The target is a cupin from Bacillota.

Target sequence: MVPLDREGGVFCQTYISDEVLPEAVIPGRKGDHTLCSAILYLISGACFSRMHRLPTEEIFHFYLGDPVEMLQLYPDGTGKVVRMGQDILHGEELQLTVPRGTWQGTRLVPGGQWALLGTSMAPGMEFHDYEDGDQELLIKQYPQFRDLLEHLAGGPIYES

Starting nanobody, numbered sequentially along the chain: QVKLEESGGGLVQAGGSLRLSCAASGSTSSIAAMGWFRQAPGKEREFVADIDYPKDRAYYADSVKGRFTIYRDNYKNTVYLQMNSLKPEDTAVYYCNAFDGSRMRKYWGQGTQVTVSS

Structure prediction before any mutation:
Amino acid sequence: MVPLDREGGVFCQTYISDEVLPEAVIPGRKGDHTLCSAILYLISGACFSRMHRLPTEEIFHFYLGDPVEMLQLYPDGTGKVVRMGQDILHGEELQLTVPRGTWQGTRLVPGGQWALLGTSMAPGMEFHDYEDGDQELLIKQYPQFRDLLEHLAGGPIYES
Amino acid sequence: QVKLEESGGGLVQAGGSLRLSCAASGSTSSIAAMGWFRQAPGKEREFVADIDYPKDRAYYADSVKGRFTIYRDNYKNTVYLQMNSLKPEDTAVYYCNAFDGSRMRKYWGQGTQVTVSS
């Protein structure tokens, strides 16, 4: 596990395949990629997963803790908020997929203290795939989600 | 915050070589990868190469494989891009980036111009 600090969550890559897919067979992705990868991701305190986009779909798993909410913004200008947690009888999801090319951001439902999630990607996530969301541009494209975007696409997760 | 400073750009003839450098400073302890993107006029910024920490696994776009090599300095948060066999289509502004694993975001340098003349 990457060391925790008081300002937020951390991720740990728990699996990275040693098999490699060449760029030529994975259209829409640049550079060779591992066959698949998985992480554990802890969200605690005021920490959150900032709005970002990946060219590969990502499967999320809720493992433990307080529920989280994820904002997904689609290329057609629509979006939705999905709640993940263990209360499956009241609309919380244990597992969901973020489609490729979807802007995504995740935070604790207000009042929560921590959540432990996992994610899997195939092909594996490479750091150069990661595209940060710009707050002003996202609010312009998705004005119906302005309040959430002011939280999820704001400045750095940690105040220095 | 992470601050990135590029150097080493310039004008070079086709077939020549350049070495770009990018030094990271500030809150660098959680950097998980450093690398290079480039942007030619009228085109979108595109991936060139990066190196993942701590095993220093390097990744390259197909357009530069065999010609460019990325590596880092073990004692500094500095990454280098050795660019050999340069072609006019390599002309672009080259941007250093770093991925901060604890903040889950990228930081970008200001860019350095590389111009390859025929």

All structures and effects below came from computation, so they are plausible predictions that no measurement has confirmed.

## Trial 1: D52N

D52, in the binder's CDR2, rested against target F127, with its negative charge close to that of target E126. With D52N, predicted binding was essentially unchanged. The neutral amide kept the F127 contact and hydrogen-bonded to E126. However, binder Y59 lost its own bond to E126, and binder D50 lost one to the target H128 backbone, which may have offset any benefit. The starting design remained the incumbent.

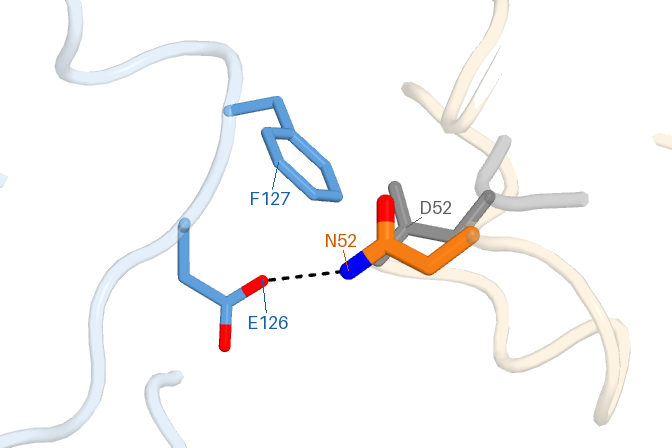
D52N beside target E126 and F127, with the old side chain in gray, the new one in orange and target residues in blue. Each close-up shows one of several predicted models, with close polar atoms joined by dashes; the text follows the consensus of the predictions, so the two can differ.

## Trial 2: I31L and D52N

D52N returned alongside I31L, at a CDR1 position that made no lasting contact with the target. The pair was predicted to bind about as well as the incumbent and was not kept. L31 also stayed off the interface, while N52 again bonded to target E126. Trading this repulsion for a hydrogen bond evidently was not enough here.

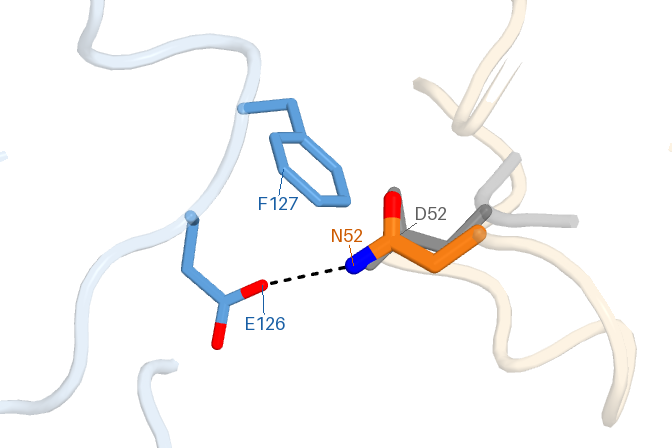
D52N with target E126 and F127.

## Trial 3: D52H and R57Y

Both mutations lay in CDR2, where D52 sat by target E126 and F127 and R57 grazed target S17, V20 and T34. The variant was predicted to bind much worse and was discarded. It could not be placed reliably on the target. Either new ring might have been hard to accommodate, but their effects could not be separated.

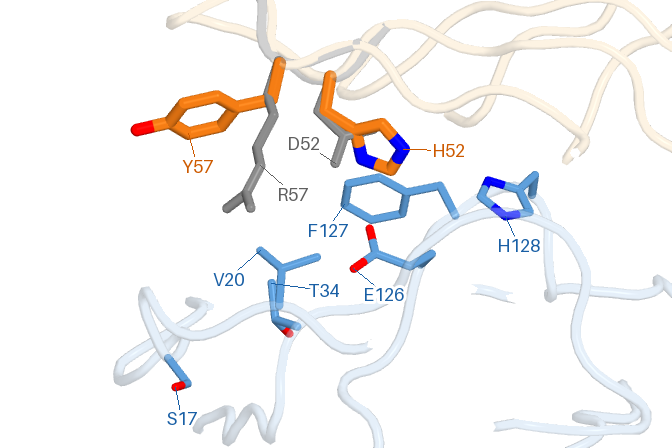
D52H and R57Y laid onto the earlier design's pose, near target S17, V20, T34, E126, F127 and H128.

## Trial 4: D52E and S102D

D52E lengthened the acid next to target E126 and F127, while S102D added an acid in CDR3, where serine had brushed target G9. Predicted binding improved greatly, and this variant became the incumbent.

E52 still touched F127 and still faced the like charge of E126. D102 only skimmed the target loop at E7, G8 and G9. Binder D50 lost its bond to the target H128 backbone, and binder M104 stopped packing against target Y130. These contacts did not explain the gain, and neither mutation could be credited alone.

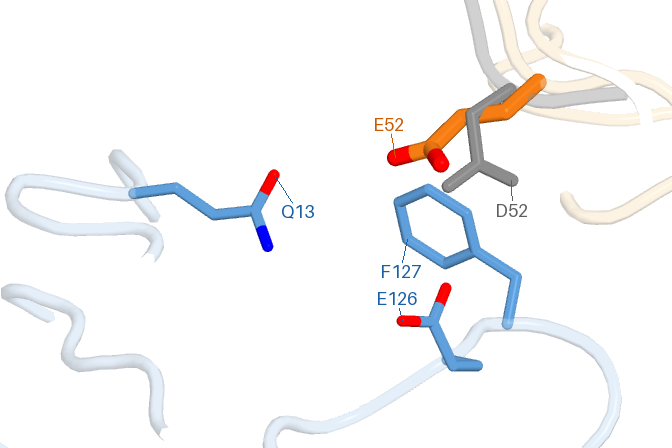
D52E with target Q13, E126 and F127.

## Trial 5: K55R and M104Q

K55 in CDR2 had no stable target contact. M104 in CDR3 nestled against target G8, F11 and Y41, and its backbone bonded to target Y130. Together, K55R and M104Q were predicted to bind much worse, so the incumbent stood.

R55 made no steady contact either. Q104 retained Y41 and the backbone bond but let go of G8 and F11. Binder D50 and D102 gained bonds to the target backbone, while binder K106 lost one. A polar amide probably suited this aromatic patch less well than methionine, though the pair did not isolate that effect.

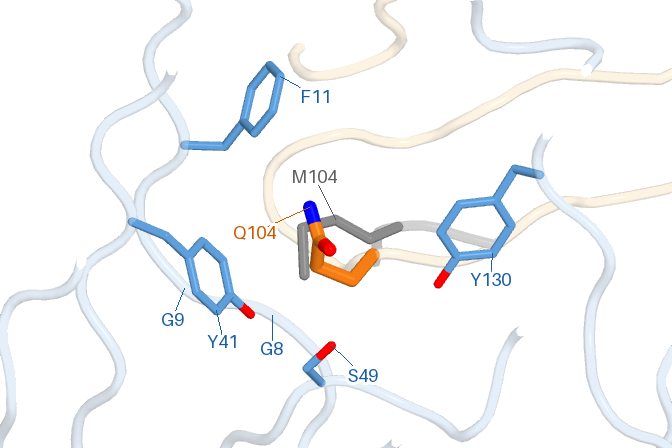
M104Q among target G8, G9, F11, Y41, S49 and Y130.

## Trial 6: P54L and K55R

Neither P54 nor K55, neighbors in CDR2, held a steady contact with the target. The combination of P54L and K55R was predicted to bind better and took over as the incumbent. R55 now leaned against I16 on a target strand, while L54 remained uninvolved. Arginine's reach may have helped, and removing proline may have let the loop adjust, since R55 had not made this contact beside P54.

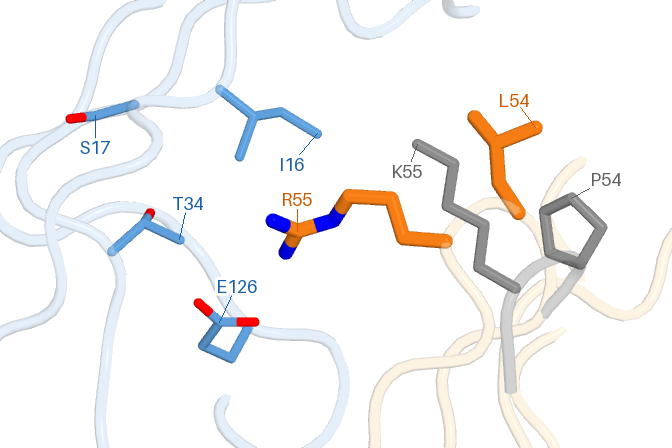
K55R and P54L near target I16, S17, T34 and E126.

## Trial 7: M104Q

M104Q was now tried alone, replacing the methionine that lay against target G8, F11 and Y41. It was predicted to bind worse and was dropped. Glutamine again gave up G8 and F11, and binder K106 again lost its bond to the target H128 backbone. New hydrogen bonds from binder D102 to target F11 and Y41 did not compensate, nor did contact between binder L54 and target Q13. This strengthened the inference that the patch favored a flexible, nonpolar side chain.

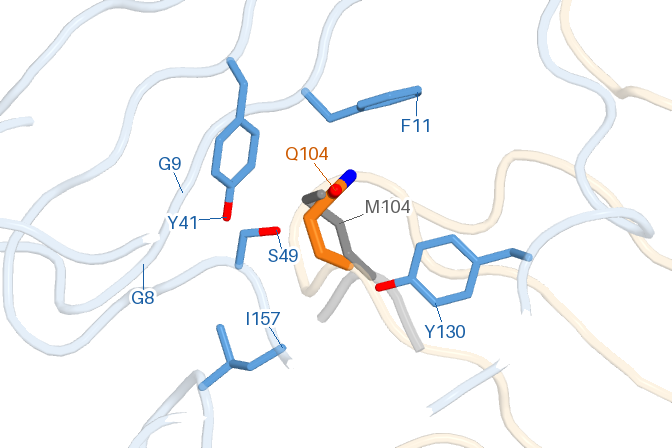
M104Q with target G8, G9, F11, Y41, S49, Y130 and I157.

## Trial 8: R57I and R103D

Two peripheral arginines were replaced: R57 in CDR2, which brushed target V20 and T34, and R103 in CDR3, which brushed target E7 and G8. R57I with R103D left predicted binding about level, and the incumbent stayed. I57 had no lasting contact, D103 only grazed target R50, and binder M104 slipped off target Y41. Tolerance of such different chemistry suggested that neither arginine contributed much.

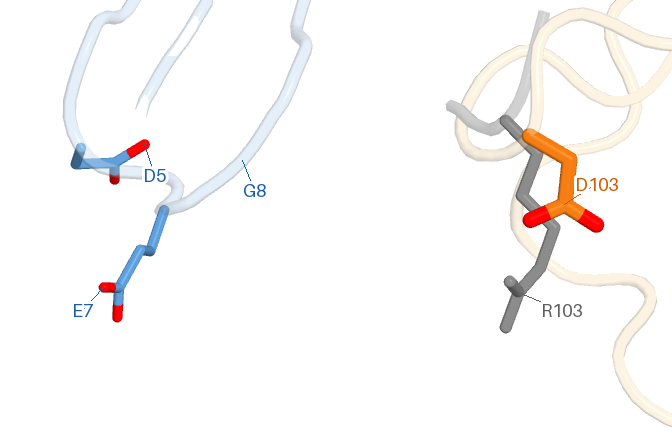
R103D near target D5, E7 and G8.

## Trial 9: M104E

M104E put an acid in place of the methionine touching target G8, F11 and Y41. The prediction was for far worse binding, and the mutation was rejected. No dependable bound arrangement emerged. Pressing a carboxylate against aromatic rings would strip away water without supplying a countercharge, a likely reason it fared even worse than glutamine.

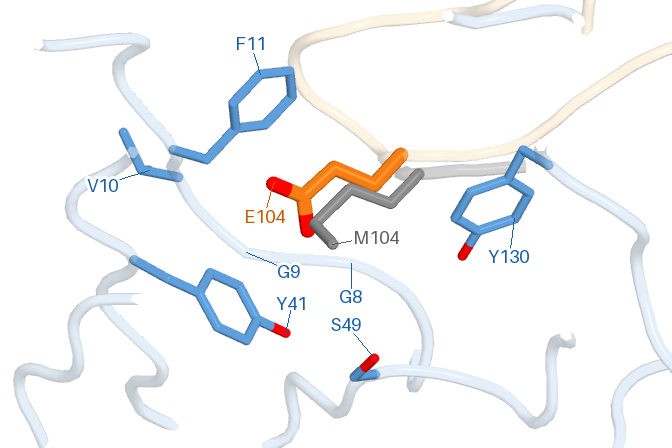
M104E laid onto the earlier design's pose, among target G8, G9, V10, F11, Y41, S49 and Y130.

## Trial 10: E52Q and D102R

E52Q neutralized the CDR2 acid beside target E126 and F127. D102R reversed the charge of a CDR3 residue that by now shared a backbone-to-backbone hydrogen bond with target G9. This variant was predicted to bind much worse and was set aside.

Q52 bonded to E126, but binder Y59 lost its bond to that residue. R102 formed salt bridges with target D5 and E7 while losing the G9 bond, and binder M104 shifted from target Y41 to Y130. The attractive new charge pairs may have come at the cost of CDR3's fit, although E52Q could also have contributed.

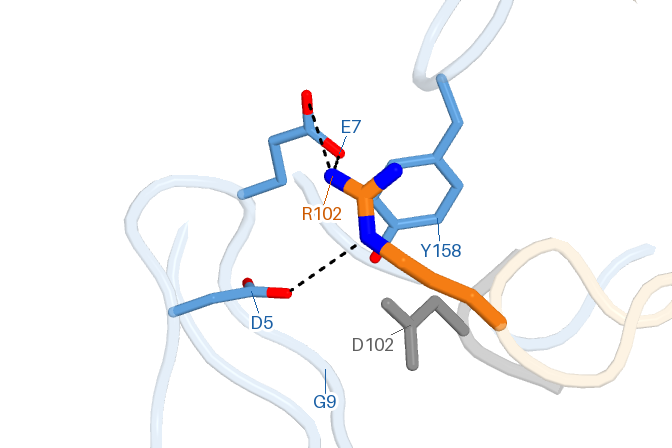
D102R with target D5, E7, G9 and Y158.

## Trial 11: A32V and D102F

A32V enlarged a CDR1 residue touching target F127, and D102F placed a ring at the position bonded to the target G9 backbone. Predicted binding fell sharply, leaving the incumbent in place. V32 still met F127, and F102 lay against target L4, D5 and V10. As with arginine, the G9 bond vanished and binder M104 traded target Y41 for Y130. The repetition suggested that a large residue at 102 displaced CDR3, though neither substitution there was tested alone.

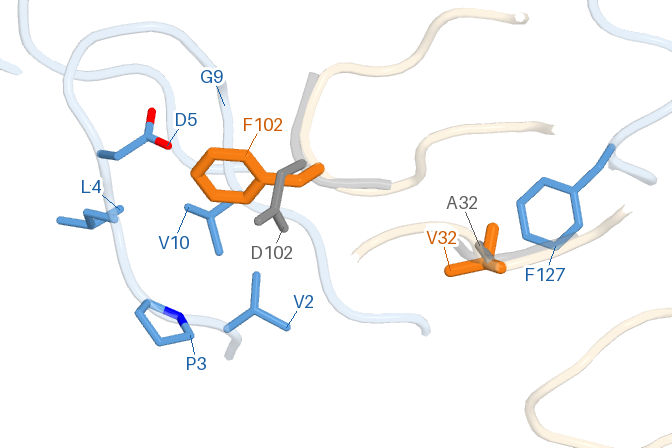
D102F and A32V with target V2, P3, L4, D5, G9, V10 and F127.

## Trial 12: E52N

E52N shortened and neutralized the side chain that touched target F127 and sat near the like charge of target E126. On its own it was predicted to bind better, giving a new incumbent. N52 kept the F127 contact without the repulsion, and binder L54 now reached the ring too. Asparagine had made no difference in the starting design, where it replaced aspartate and position 54 was proline. Its benefit therefore probably depended on the reworked loop or on removing the longer acid.

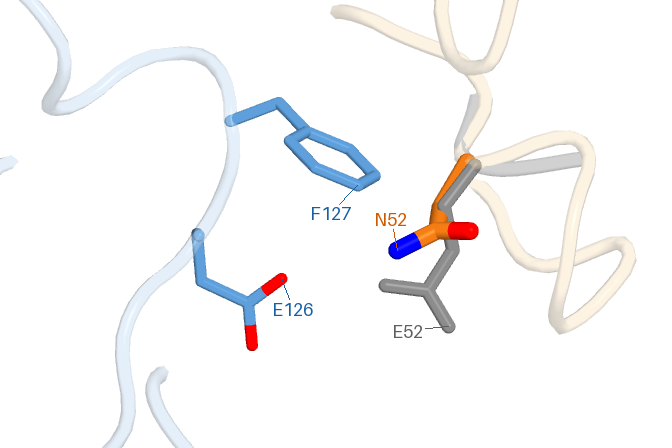
E52N beside target E126 and F127.

## Trial 13: Y59E and G101L

Y59 in CDR2 lay across target E126 and H128, while G101 in CDR3 just reached target F11. With Y59E and G101L, the design was predicted to bind worse, and neither was retained. E59 kept H128 but left E126 for target G31 and D32, bonding to the backbone of D32 while approaching its negative charge. L101 contacted target F11 and F127, and binder M104 lost target Y41. Either the exchange of a ring for a repelled acid or crowding by leucine could have been responsible.

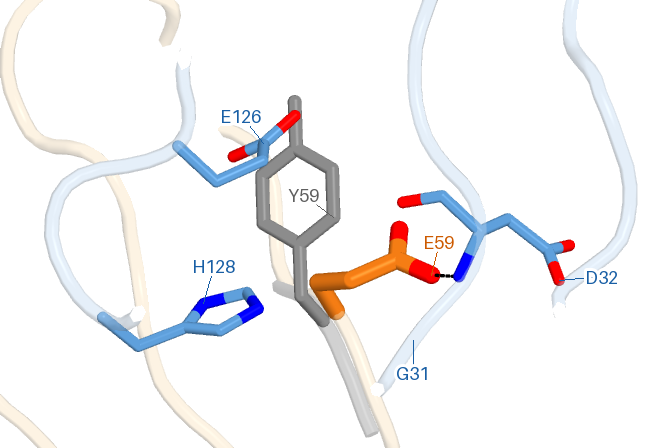
Y59E with target G31, D32, E126 and H128.

## Trial 14: Y59V and F99K

This trial replaced two aromatic residues: Y59, against target E126 and H128, and F99 in CDR3, against target F127 and Y130. Y59V with F99K was predicted to bind far worse and went no further. The model found no trustworthy placement for it. Valine offered less surface than tyrosine, and lysine brought charge to an aromatic cluster, so either could have undermined the interface.

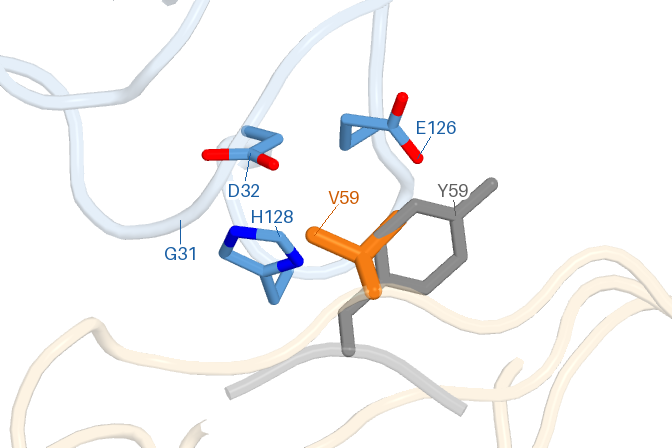
Y59V near target G31, D32, E126 and H128.

## Trial 15: D50E and Y107W

D50 in CDR2 touched and hydrogen-bonded to target H128, whereas Y107 in CDR3 had no regular target contact. D50E with Y107W was predicted to bind better and became the incumbent. The longer E50 bonded to both the side chain and backbone of H128 and also reached target F127, despite nearing the charge of target E126. W107 stayed off the interface. Glutamate's extra reach was the more visible explanation, but an indirect effect of tryptophan remained possible.

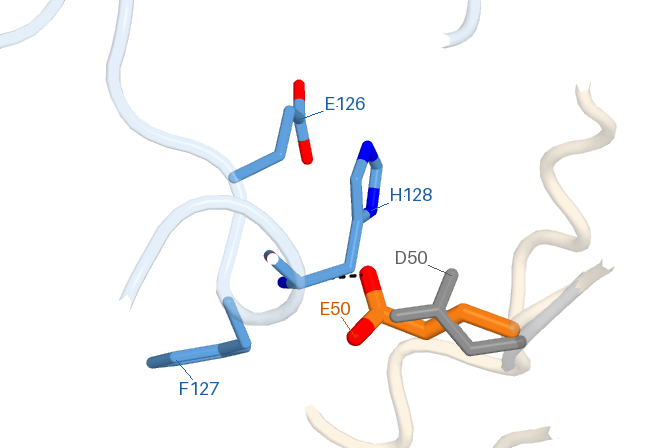
D50E with target E126, F127 and H128.

## Trial 16: A32M and M104H

A32M extended the small CDR1 residue against target F127, and M104H put a polar ring against target G8, F11 and Y41. The modelled binding was much worse, so both were discarded. M32 added contact with F11. H104 kept methionine's partners and bonded to the backbones of target G8 and G9, while binder R105 lost its bond to the target P156 backbone. The largely preserved contacts gave little explanation, though crowding at 32 or polarity at 104 would fit earlier trials.

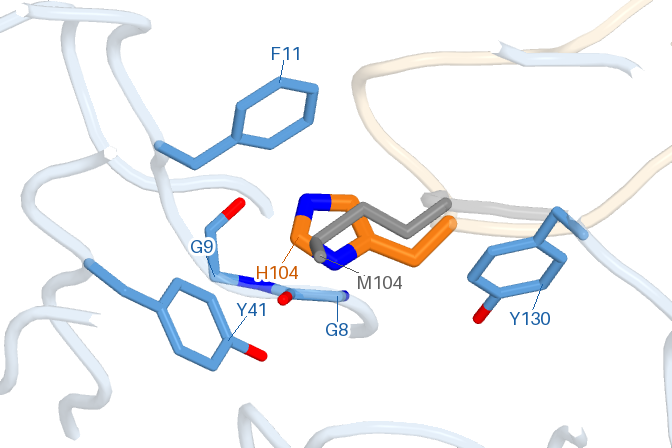
M104H among target G8, G9, F11, Y41 and Y130.

## Trial 17: A33P and L54Y

A33 in CDR1 and L54 in CDR2 both touched target F127. Introducing A33P and L54Y gave far worse predicted binding, and the incumbent held. P33 kept its contact, but Y54 did not, and binder A32 and N52 also came away from the ring. Binder M104 lost target G8, while R45 and K106 of the binder gained contacts with target Y158 and the F127 backbone, respectively. Proline's rigidity or tyrosine's bulk may have distorted the pocket around F127.

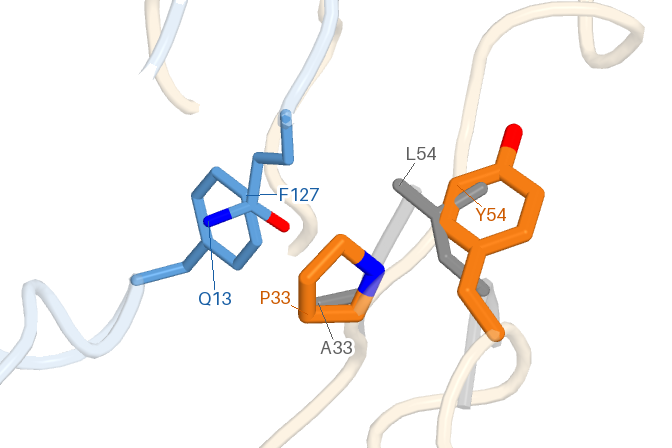
L54Y and A33P near target Q13 and F127.

## Trial 18: E50A and R103F

E50A removed the CDR2 side chain that bonded to target H128 and touched target F127. R103F replaced a CDR3 residue that only skimmed target R6, E7 and G8. The pair was predicted to bind much worse and was rejected, with no reliable complex to inspect. Because position 103 had tolerated aspartate, loss of the H128 bonds seemed the likelier cause, although phenylalanine could not be cleared.

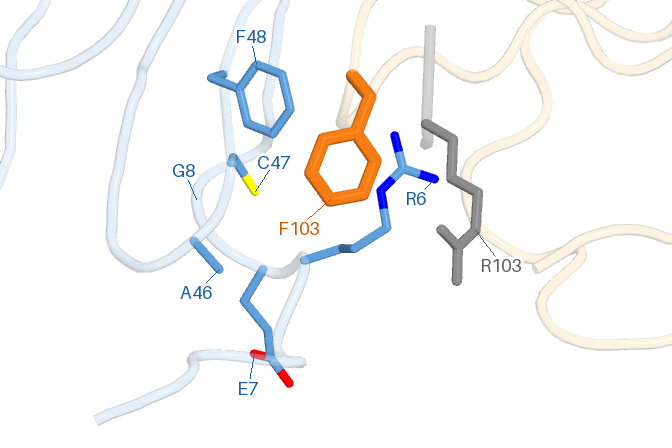
R103F near target R6, E7, G8, A46, C47 and F48.

## What the predictions favor

The best design came from trial 15 and carried D50E, D52N, P54L, K55R, S102D and Y107W. It was predicted to bind much better than the starting nanobody, with a confidently modelled interface.

Final sequence: QVKLEESGGGLVQAGGSLRLSCAASGSTSSIAAMGWFRQAPGKEREFVAEINYLRDRAYYADSVKGRFTIYRDNYKNTVYLQMNSLKPEDTAVYYCNAFDGDRMRKWWGQGTQVTVSS

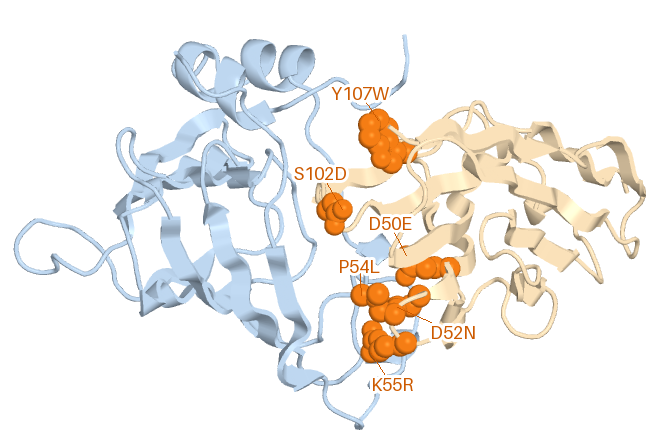
The final complex, with the target in pale blue, the binder in pale orange and side chains that differ from the start as orange spheres.

The interface centered on target F127 and H128, in a helical segment. Around F127, the predictions favored small binder residues at 32 and 33, a compact amide at 52, leucine at 54 and an aromatic ring at 99. For H128, they favored an acid at 50 long enough to bond to both side chain and backbone, surrounded by binder F37, F47 and Y59.

A second patch, target G8, F11 and Y41, favored flexible, nonpolar methionine at binder position 104. Binder M104 and K106 also secured the target loop around Y130 through backbone hydrogen bonds. At the edges, binder R55, K65 and R105 formed salt bridges with target E126, D32 and E7, respectively.

The predictions argued most directly against glutamine or glutamate at binder position 104. Paired mutations also cautioned against bulk at 32 and 102, proline at 33, and removing the acid at 50 or the rings at 59 and 99. Extra salt bridges or hydrogen bonds were not enough to improve predicted binding in designs that lost their fit at these two patches.